Engineer: The target is the VPS9 domain of UPF0507 protein LELG_01076 from Lodderomyces elongisporus.

Target sequence: ADYDPSATKVMTSAKYEQLSCLSLNQLDVPLNKPWQLNELHHRIYQAVQELKKLSTSSTTTSTLAAKMQIIYNTINILTNPSQHAPMAPDLVIDADTLMALLIMTIVHAKVDNFEAHLFYIESFSASDVVCDGHFSYIMSTLDAVICHLSDNDKGLNT

Starting minibinder: SRFFRAFRSGRRIRWDRSSRGFYLEALGVALDPLRAEVAQAASPAEVAAVIARFEGQFLQLVERFSVPPRERERAARRLERAIGEALREKYR

Backbone model:
């Protein structure tokens, strides 16, 4: 019988639709005060807009360097104060919270062929780009997110 | 997914119907910037360097996915077509 080539791809249109109503509450984020949740939603919104740039095919978004910058900017948006509430106290974003924020960002950005973009970056970034340990950690975190979404289909699906 | 395990380990990806689908997506992503980078190259030497880089990336993908000879030939023709189109547009 023919093998379905999409069987190992995790971030499909169907997957994005299934997770379209995912909320931070379902991801056990320990930051539960209203001002904290409001700040995190602003960061997620801005990060979604940045990550969506991977979906465009232009000279400013299609090169390796541009894709790496998009990934780096997405993380920076999630881990730094938004401009929406500059008087708010600093939020400490631990690794588990960052995972939750990345899941929300990826699910709502709905980048076509997202895994292929990550594979391209990982495959070619080490050869001639400023690739420090921080970026390598970011890529490992994204890989962990994709594996998490693949392994927890039953727990995350509604 | 096994693709993420493979890319973290650096191991070759076994060729099957699933990996073929992902390979075609990865090849498409890799070729997306070719036309623009050729167009922006300032000299014939820079054009040659751009083309050589894309040819190198193509070979790495083919080896990474254990692409069989017929599919490798198809992908080579796709790359040659993309290079030809980029050069025709640049030197119109």
């Amino acid at each position: 019988a023919d093998y379905d080539p999409s069987a190992t791809k995790v971030m499909t249109s169907a997957k994005y639709e299934q997770l379209s109503c995912l909320s931070l509450n379902q991801l056990d984020v320990p930051l539960n005060k209203p001002w904290q949740l409001n700040e995190l939603h602003h960061r997620i919104y801005q990060a979604v807009q940045e990550l969506k740039k991977l979906s465009t095919s232009s000279t400013t978004t299609s090169t390796l360097a541009a894709k790496m910058q998009i990934i780096y900017n997405t993380i920076n948006i999630l881990t730094n104060p938004s401009q929406h509430a500059p008087m708010a106290p600093d939020l400490v974003i631990d690794a588990d919270t960052l995972m939750a924020l990345l899941i929300m960002t990826i699910v709502h950005a709905k980048v076509d062929n997202f895994e292929a973009h990550l594979f391209y970056i990982e495959s070619f970034s080490a050869s001639d780009v400023v690739c420090d340990g921080h970026f390598s950690y970011i890529m490992s975190t994204l890989d962990a997110v994709i594996c998490h979404l693949s392994d927890n289909d039953k727990g995350l699906n509604t | 997914s096994r693709f993420f395990r493979a890319f973290r380990s650096g191991r070759r990806i076994r060729w099957d119907r699933s990996s073929r689908g992902f390979y075609l997506e990865a090849l498409g992503v890799a070729l997306d910037p070719l036309r623009a980078e050729v167009a922006q190259a300032a000299s014939p030497a820079e054009v040659a360097a751009v083309i050589a880089r894309f040819e190198g990336q193509f070979l790495q993908l083919v080896e990474r996915f254990s692409v069989p000879p017929r599919e490798r030939e198809r992908a080579a023709r796709r790359l040659e077509r993309a290079i030809g189109e980029a050069l025709r547009e640049k030197y119109r």

Analyst: All structures and outcomes here are computed predictions, untested by experiment.

Engineer: Does the variant changing binder phenylalanine 65 to methionine hold the target more tightly?

Analyst: Seemingly not; its predicted grip loosens sharply. Phe65, in binder helix 3, rests against target Phe119, and with methionine no reliable pose emerges. A flexible chain may be a poor replacement for that ring-to-ring contact. The start remains the baseline.

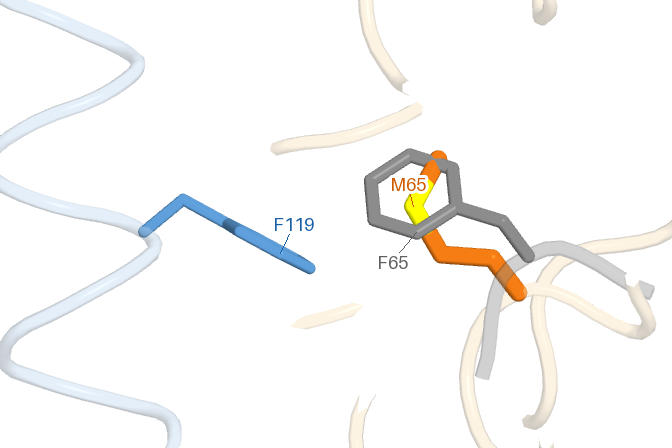
Phenylalanine 65 to methionine beside target Phe119, with the old side chain gray, the new one orange and the target blue. Each close-up shows one of several predicted models, with close polar atoms joined by dashes; the description keeps to bonds found in a majority of the models.

Engineer: How is the favourability of binding affected by phenylalanine 7 to lysine, phenylalanine 22 to asparagine and glutamate 37 to asparagine?

Analyst: It is predicted to fall steeply, leaving the pose uncertain. In the baseline, both binder phenylalanines touch target Phe119, and binder Glu37 meets target Thr63. Losing hydrophobic cover is a plausible cause, though no single substitution can be blamed.

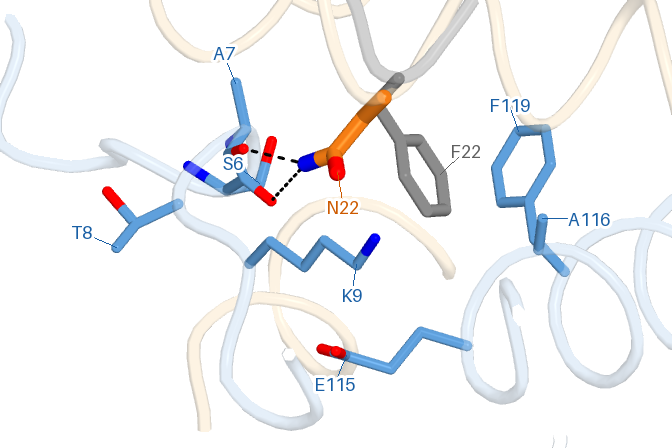
Phenylalanine 22 to asparagine, with target Glu115, Ala116 and Phe119.

Engineer: How would phenylalanine 4 to leucine change the binder's engagement?

Analyst: Modelled engagement is about the same. Leucine keeps the contacts with target Leu118 and Asp143 and adds Phe119, so a smaller hydrophobic side chain seems adequate. The baseline keeps Phe4.

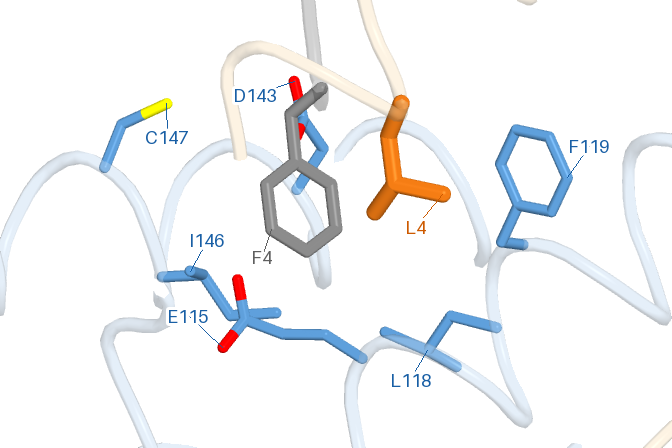
Phenylalanine 4 to leucine, with target Leu118, Phe119 and Asp143.

Engineer: Is affinity likely to be gained or lost with phenylalanine 7 to glycine, serine 18 to glutamate and alanine 30 to leucine?

Analyst: A large gain is predicted, and all three enter the baseline. In binder helix 2, Leu30 reaches target Tyr120 and Phe124, where alanine met only Tyr120. Binder Gly7 gives up close packing on target Phe119 and Glu122, and binder Glu18 loses serine's hydrogen bond to target Thr8. Leucine's reach is a tempting explanation, but its effect isn't isolated.

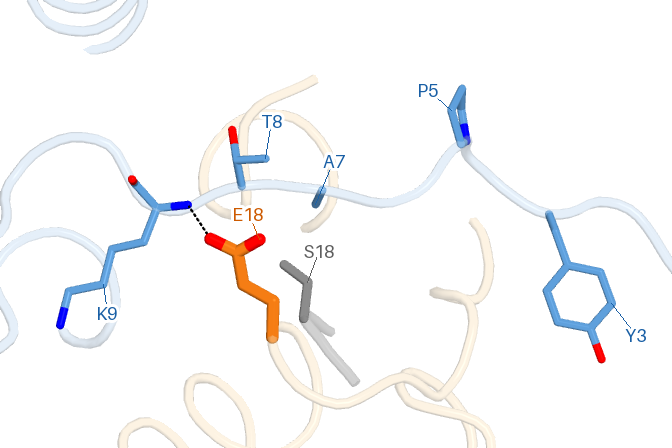
Serine 18 to glutamate, with target Ala7, Thr8 and Lys9.

Engineer: Would arginine 11 to tyrosine, arginine 12 to histidine and aspartate 16 to glutamine raise or lower binding against this baseline?

Analyst: Lower it greatly, the prediction says, with no dependable pose. In the baseline's loop, both arginines only graze target Tyr3 and Asp4, while binder Asp16 hydrogen-bonds to target Ser6. Such light contacts don't readily explain so large a loss.

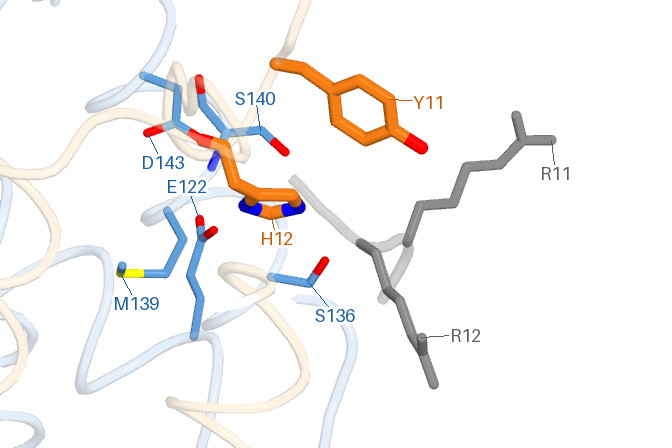
Arginine 11 to tyrosine and arginine 12 to histidine, with the old binder overlaid on the new pose near target Glu122 and Asp143.

Engineer: Evaluate glutamate 18 to serine, glutamate 25 to glutamine and aspartate 32 to glutamate.

Analyst: This variant is expected to underperform the baseline. Binder position 25 loses its salt bridge to target Lys9, and position 32 trades hydrogen bonds with target Ser57 and Ser62 for a salt bridge to Lys67. The pose shifts and binder Phe3 loses its packing, so the cost may be spread around.

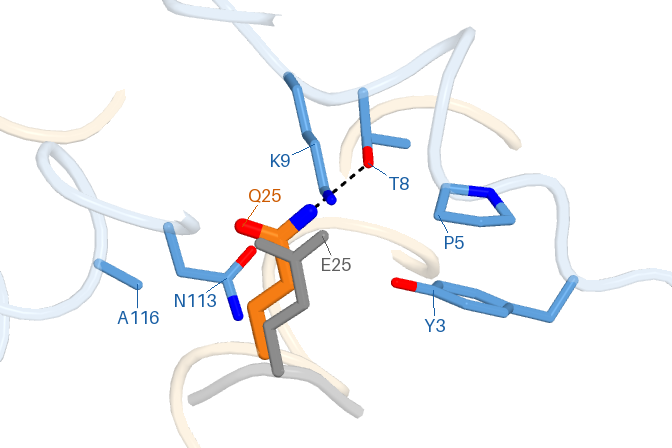
Glutamate 25 to glutamine, with target Thr8, Lys9 and Asn113.

Engineer: Does the binder hold tighter with arginine 8 to phenylalanine, isoleucine 13 to arginine and phenylalanine 22 to leucine?

Analyst: Seemingly not; the modelled grip is far looser, and the binder cannot be placed reliably. Its Arg8 forms salt bridges with target Glu122 and Asp143 in the baseline, which phenylalanine cannot do. The other two substitutions alter residues lying against target Phe119, so both charge pairing and packing may suffer.

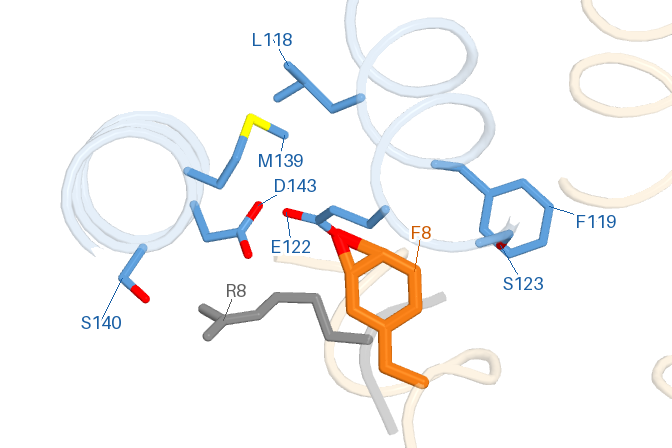
Arginine 8 to phenylalanine, with target Glu122, Ser140 and Asp143.

Engineer: How does phenylalanine 3 to arginine affect the favourability of binding?

Analyst: As computed, it is essentially unaffected. The side chain leaves target Ala7, Thr8 and Lys9 for Cys147, and its neighbours change partners too. This end of the binder appears adaptable, and the baseline stands.

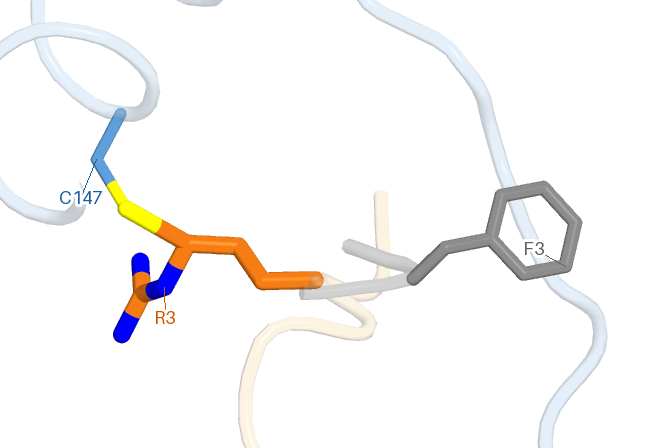
Phenylalanine 3 to arginine near target Cys147, with the old binder overlaid on the new pose.

Engineer: How would phenylalanine 22 to asparagine alone change engagement?

Analyst: It greatly weakens predicted engagement, and no trustworthy pose remains. Binder Phe22 lies across target Glu115, Ala116 and Phe119. This baseline apparently depends on that packing, which a small polar amide is unlikely to supply.

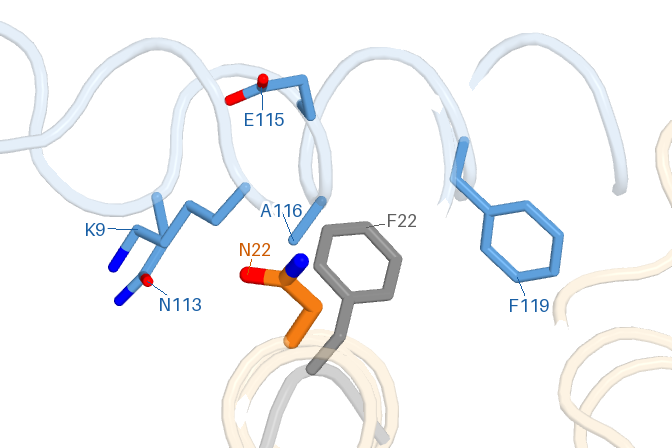
Phenylalanine 22 to asparagine, with target Glu115, Ala116 and Phe119.

Engineer: Would arginine 8 to leucine, phenylalanine 22 to arginine and leucine 87 to isoleucine gain or lose affinity?

Analyst: A heavy loss is predicted, without a settled pose. The variant removes both binder Arg8, with its salt bridges, and the Phe22 ring, and either could matter. Binder Leu87 has no consistent target contact to lose.

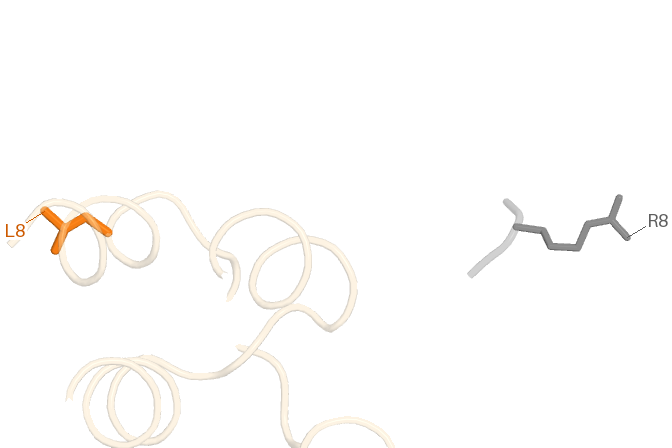
Arginine 8 to leucine, with the old binder overlaid on the new pose.

Engineer: Would alanine 26 to valine be expected to raise or lower binding?

Analyst: A slight rise is expected, so Val26 joins the baseline. Alanine only brushes target Ala116 and Phe119, whereas valine sits against both. Its two extra methyl groups probably fill a small hydrophobic gap beside binder helix 2.

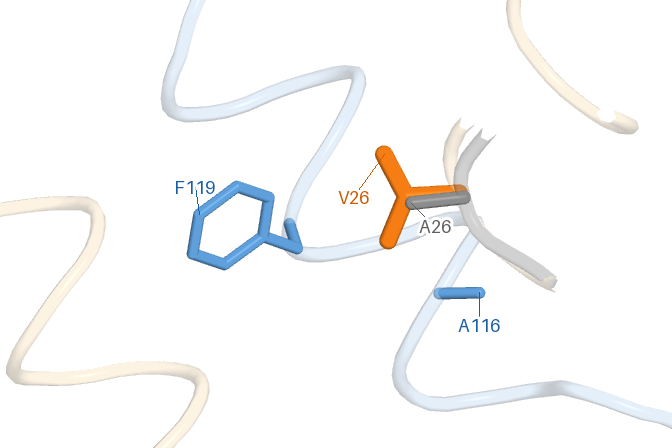
Alanine 26 to valine, with target Ala116 and Phe119.

Engineer: How does valine 29 to isoleucine compare with that baseline?

Analyst: It is predicted to do slightly better and is carried forward. Both residues touch target Ala116, His117 and Tyr120, and binder Asp32 loses a hydrogen bond to target Ser62. The contacts don't explain the gain, though isoleucine may fill the same space more snugly.

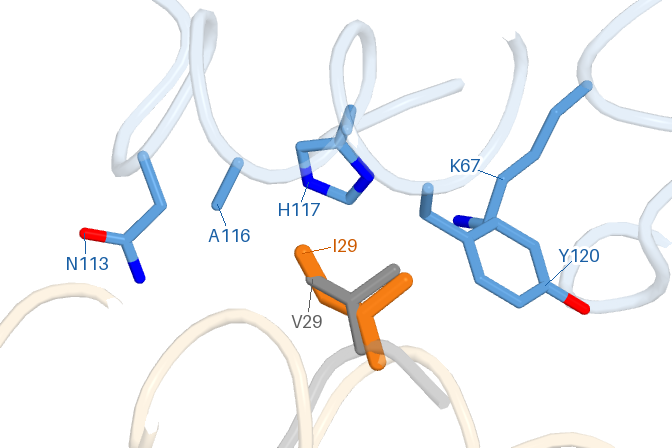
Valine 29 to isoleucine, with target Ala116, His117 and Tyr120.

Engineer: Does proline 33 to asparagine tighten the hold?

Analyst: Seemingly not; the computed grip stays similar. Asparagine keeps proline's contacts with target Ser62 and Thr63 and adds hydrogen bonds to target Tyr120 and the Leu64 backbone. Those bonds may only repay the cost of taking an amide out of water. The baseline is unchanged.

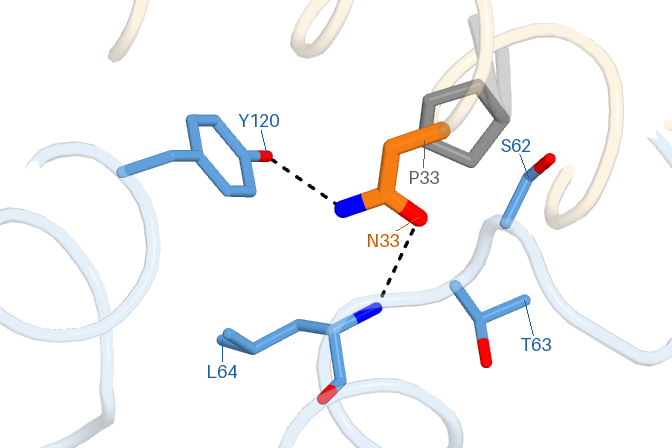
Proline 33 to asparagine, with target Ser62, Thr63, Leu64 and Tyr120.

Engineer: What happens to the favourability of binding with isoleucine 29 to valine, leucine 30 to histidine and serine 66 to glycine?

Analyst: It drops sharply in the prediction. Binder His30 keeps target Tyr120 but loses Phe124, binder Val29 keeps the same partners, and binder Gly66 loses a faint contact with target Tyr3. Valine versus isoleucine made little difference alone, which points toward the more polar histidine, a looser loop at glycine, or both.

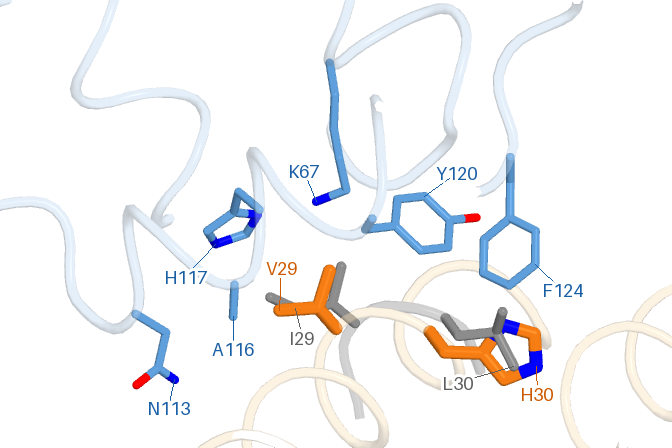
Isoleucine 29 to valine and leucine 30 to histidine, with target His117, Tyr120 and Phe124.

Engineer: How would glutamate 25 to glutamine, by itself, change engagement?

Analyst: Predicted engagement stays about level, and the baseline keeps glutamate. The salt bridge to target Lys9 goes, but glutamine hydrogen-bonds to target Ser6 and touches Thr8 and Asn113, which may compensate.

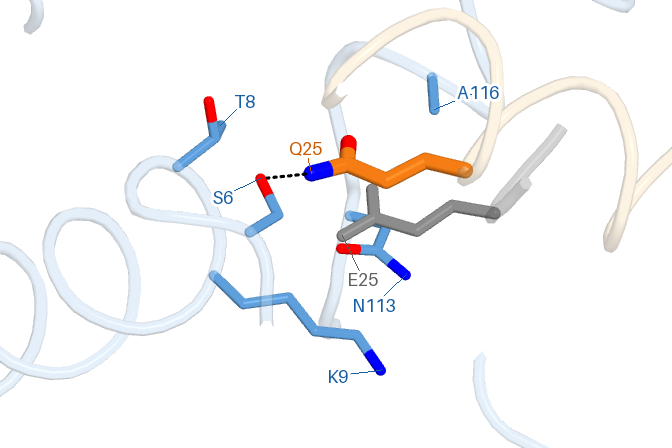
Glutamate 25 to glutamine, with target Ser6, Thr8, Lys9 and Asn113.

Engineer: Is glutamate 25 to leucine likely to gain or lose affinity?

Analyst: Likely neither; predicted affinity holds, as does the baseline. Leucine still touches target Asn113 but cannot pair with Lys9. Taken with the glutamine variant, this suggests that the salt bridge contributes little overall.

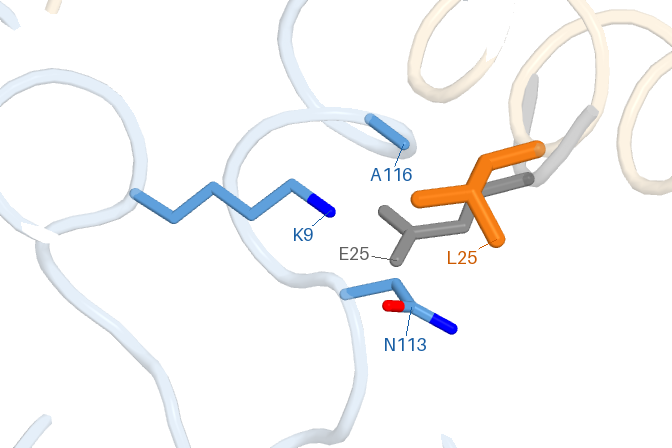
Glutamate 25 to leucine, with target Lys9 and Asn113.

Engineer: Would isoleucine 29 to tyrosine raise or lower binding?

Analyst: Neither; modelled binding is about the same, so isoleucine stays. Tyrosine keeps the packing on target Ala116, His117 and Tyr120 and adds hydrogen bonds to target Asn113 and His117. There seems to be room for a ring, but no net reward for the extra bonds.

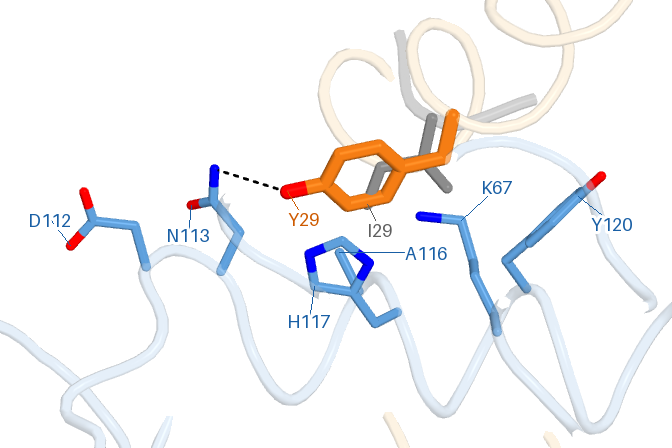
Isoleucine 29 to tyrosine, with target Asn113, His117 and Tyr120.

Engineer: Evaluate proline 33 to valine against the baseline.

Analyst: It is predicted to outperform it slightly and becomes the new baseline. Valine keeps target Thr63, leaves Ser62 and reaches Leu64, Lys67 and Tyr120. Binder Ala36 also gains packing, and binder Glu37 hydrogen-bonds to the backbone of target Leu64. Since asparagine brought no gain here, nonpolar packing probably matters more than simply removing a proline from the helix.

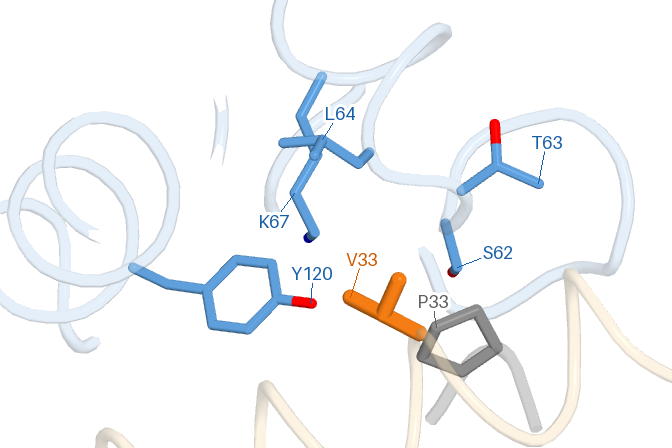
Proline 33 to valine, with target Thr63, Leu64, Lys67 and Tyr120.

Engineer: On this baseline, does phenylalanine 22 to asparagine give a tighter hold?

Analyst: Seemingly not; the predicted grip stays similar, and phenylalanine is retained. Asparagine gives up packing on target Glu115, Ala116 and Phe119 and hydrogen-bonds to the backbone of target Ala7. The same substitution was very costly before the binder had Val26, Ile29 and Val33, so together they may anchor helix 2 well enough to spare the ring.

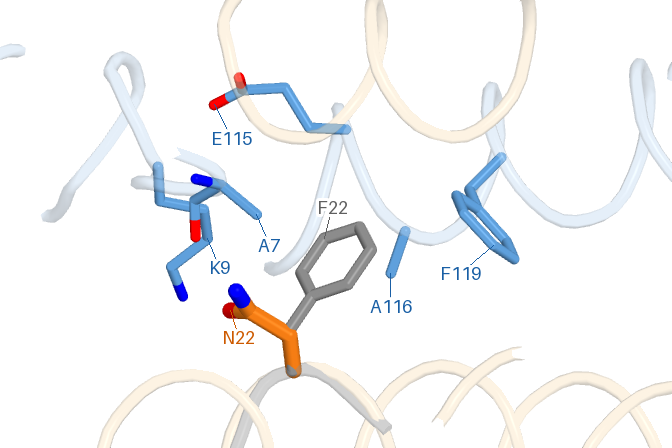
Phenylalanine 22 to asparagine, with target Ala7, Glu115, Ala116 and Phe119.

Engineer: Which design comes out best overall?

Analyst: The one carrying Gly7, Glu18, Val26, Ile29, Leu30 and Val33, which is predicted to do far better than the start and has a confidently modelled interface.

Final sequence: SRFFRAGRSGRRIRWDRESRGFYLEVLGILLDVLRAEVAQAASPAEVAAVIARFEGQFLQLVERFSVPPRERERAARRLERAIGEALREKYR

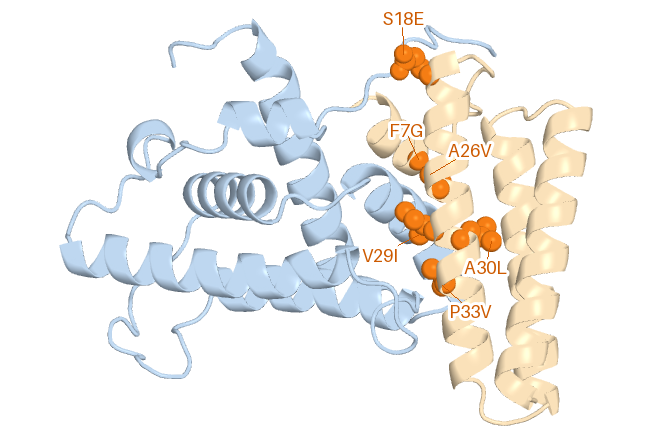
The final complex, with the target pale blue, the binder pale orange and side chains that differ from the start as orange spheres.

Engineer: What does this target want from a binder?

Analyst: The predictions favour hydrophobic cover along the target helix bearing Ala116, Phe119, Tyr120 and Phe124. Binder helix 2 supplies much of it through aliphatic side chains: Val26, Ile29 and Val33 each add a little, and Leu30 belongs to the combination with the largest gain. Around target Phe119, they favour keeping binder Phe65 aromatic, and Phe22 too unless the rest of helix 2 is well packed. Binder Arg8 suits the acidic patch at target Glu122 and Asp143, though it is never changed alone.

Binder positions 3, 4 and 25 tolerate the substitutions tried singly, and extra hydrogen bonds at 29 or 33 bring no predicted benefit. The predictions argue against methionine at 65 and, less certainly because those changes come in groups, against histidine at 30, removing Arg8 or reworking the loop from 11 to 16.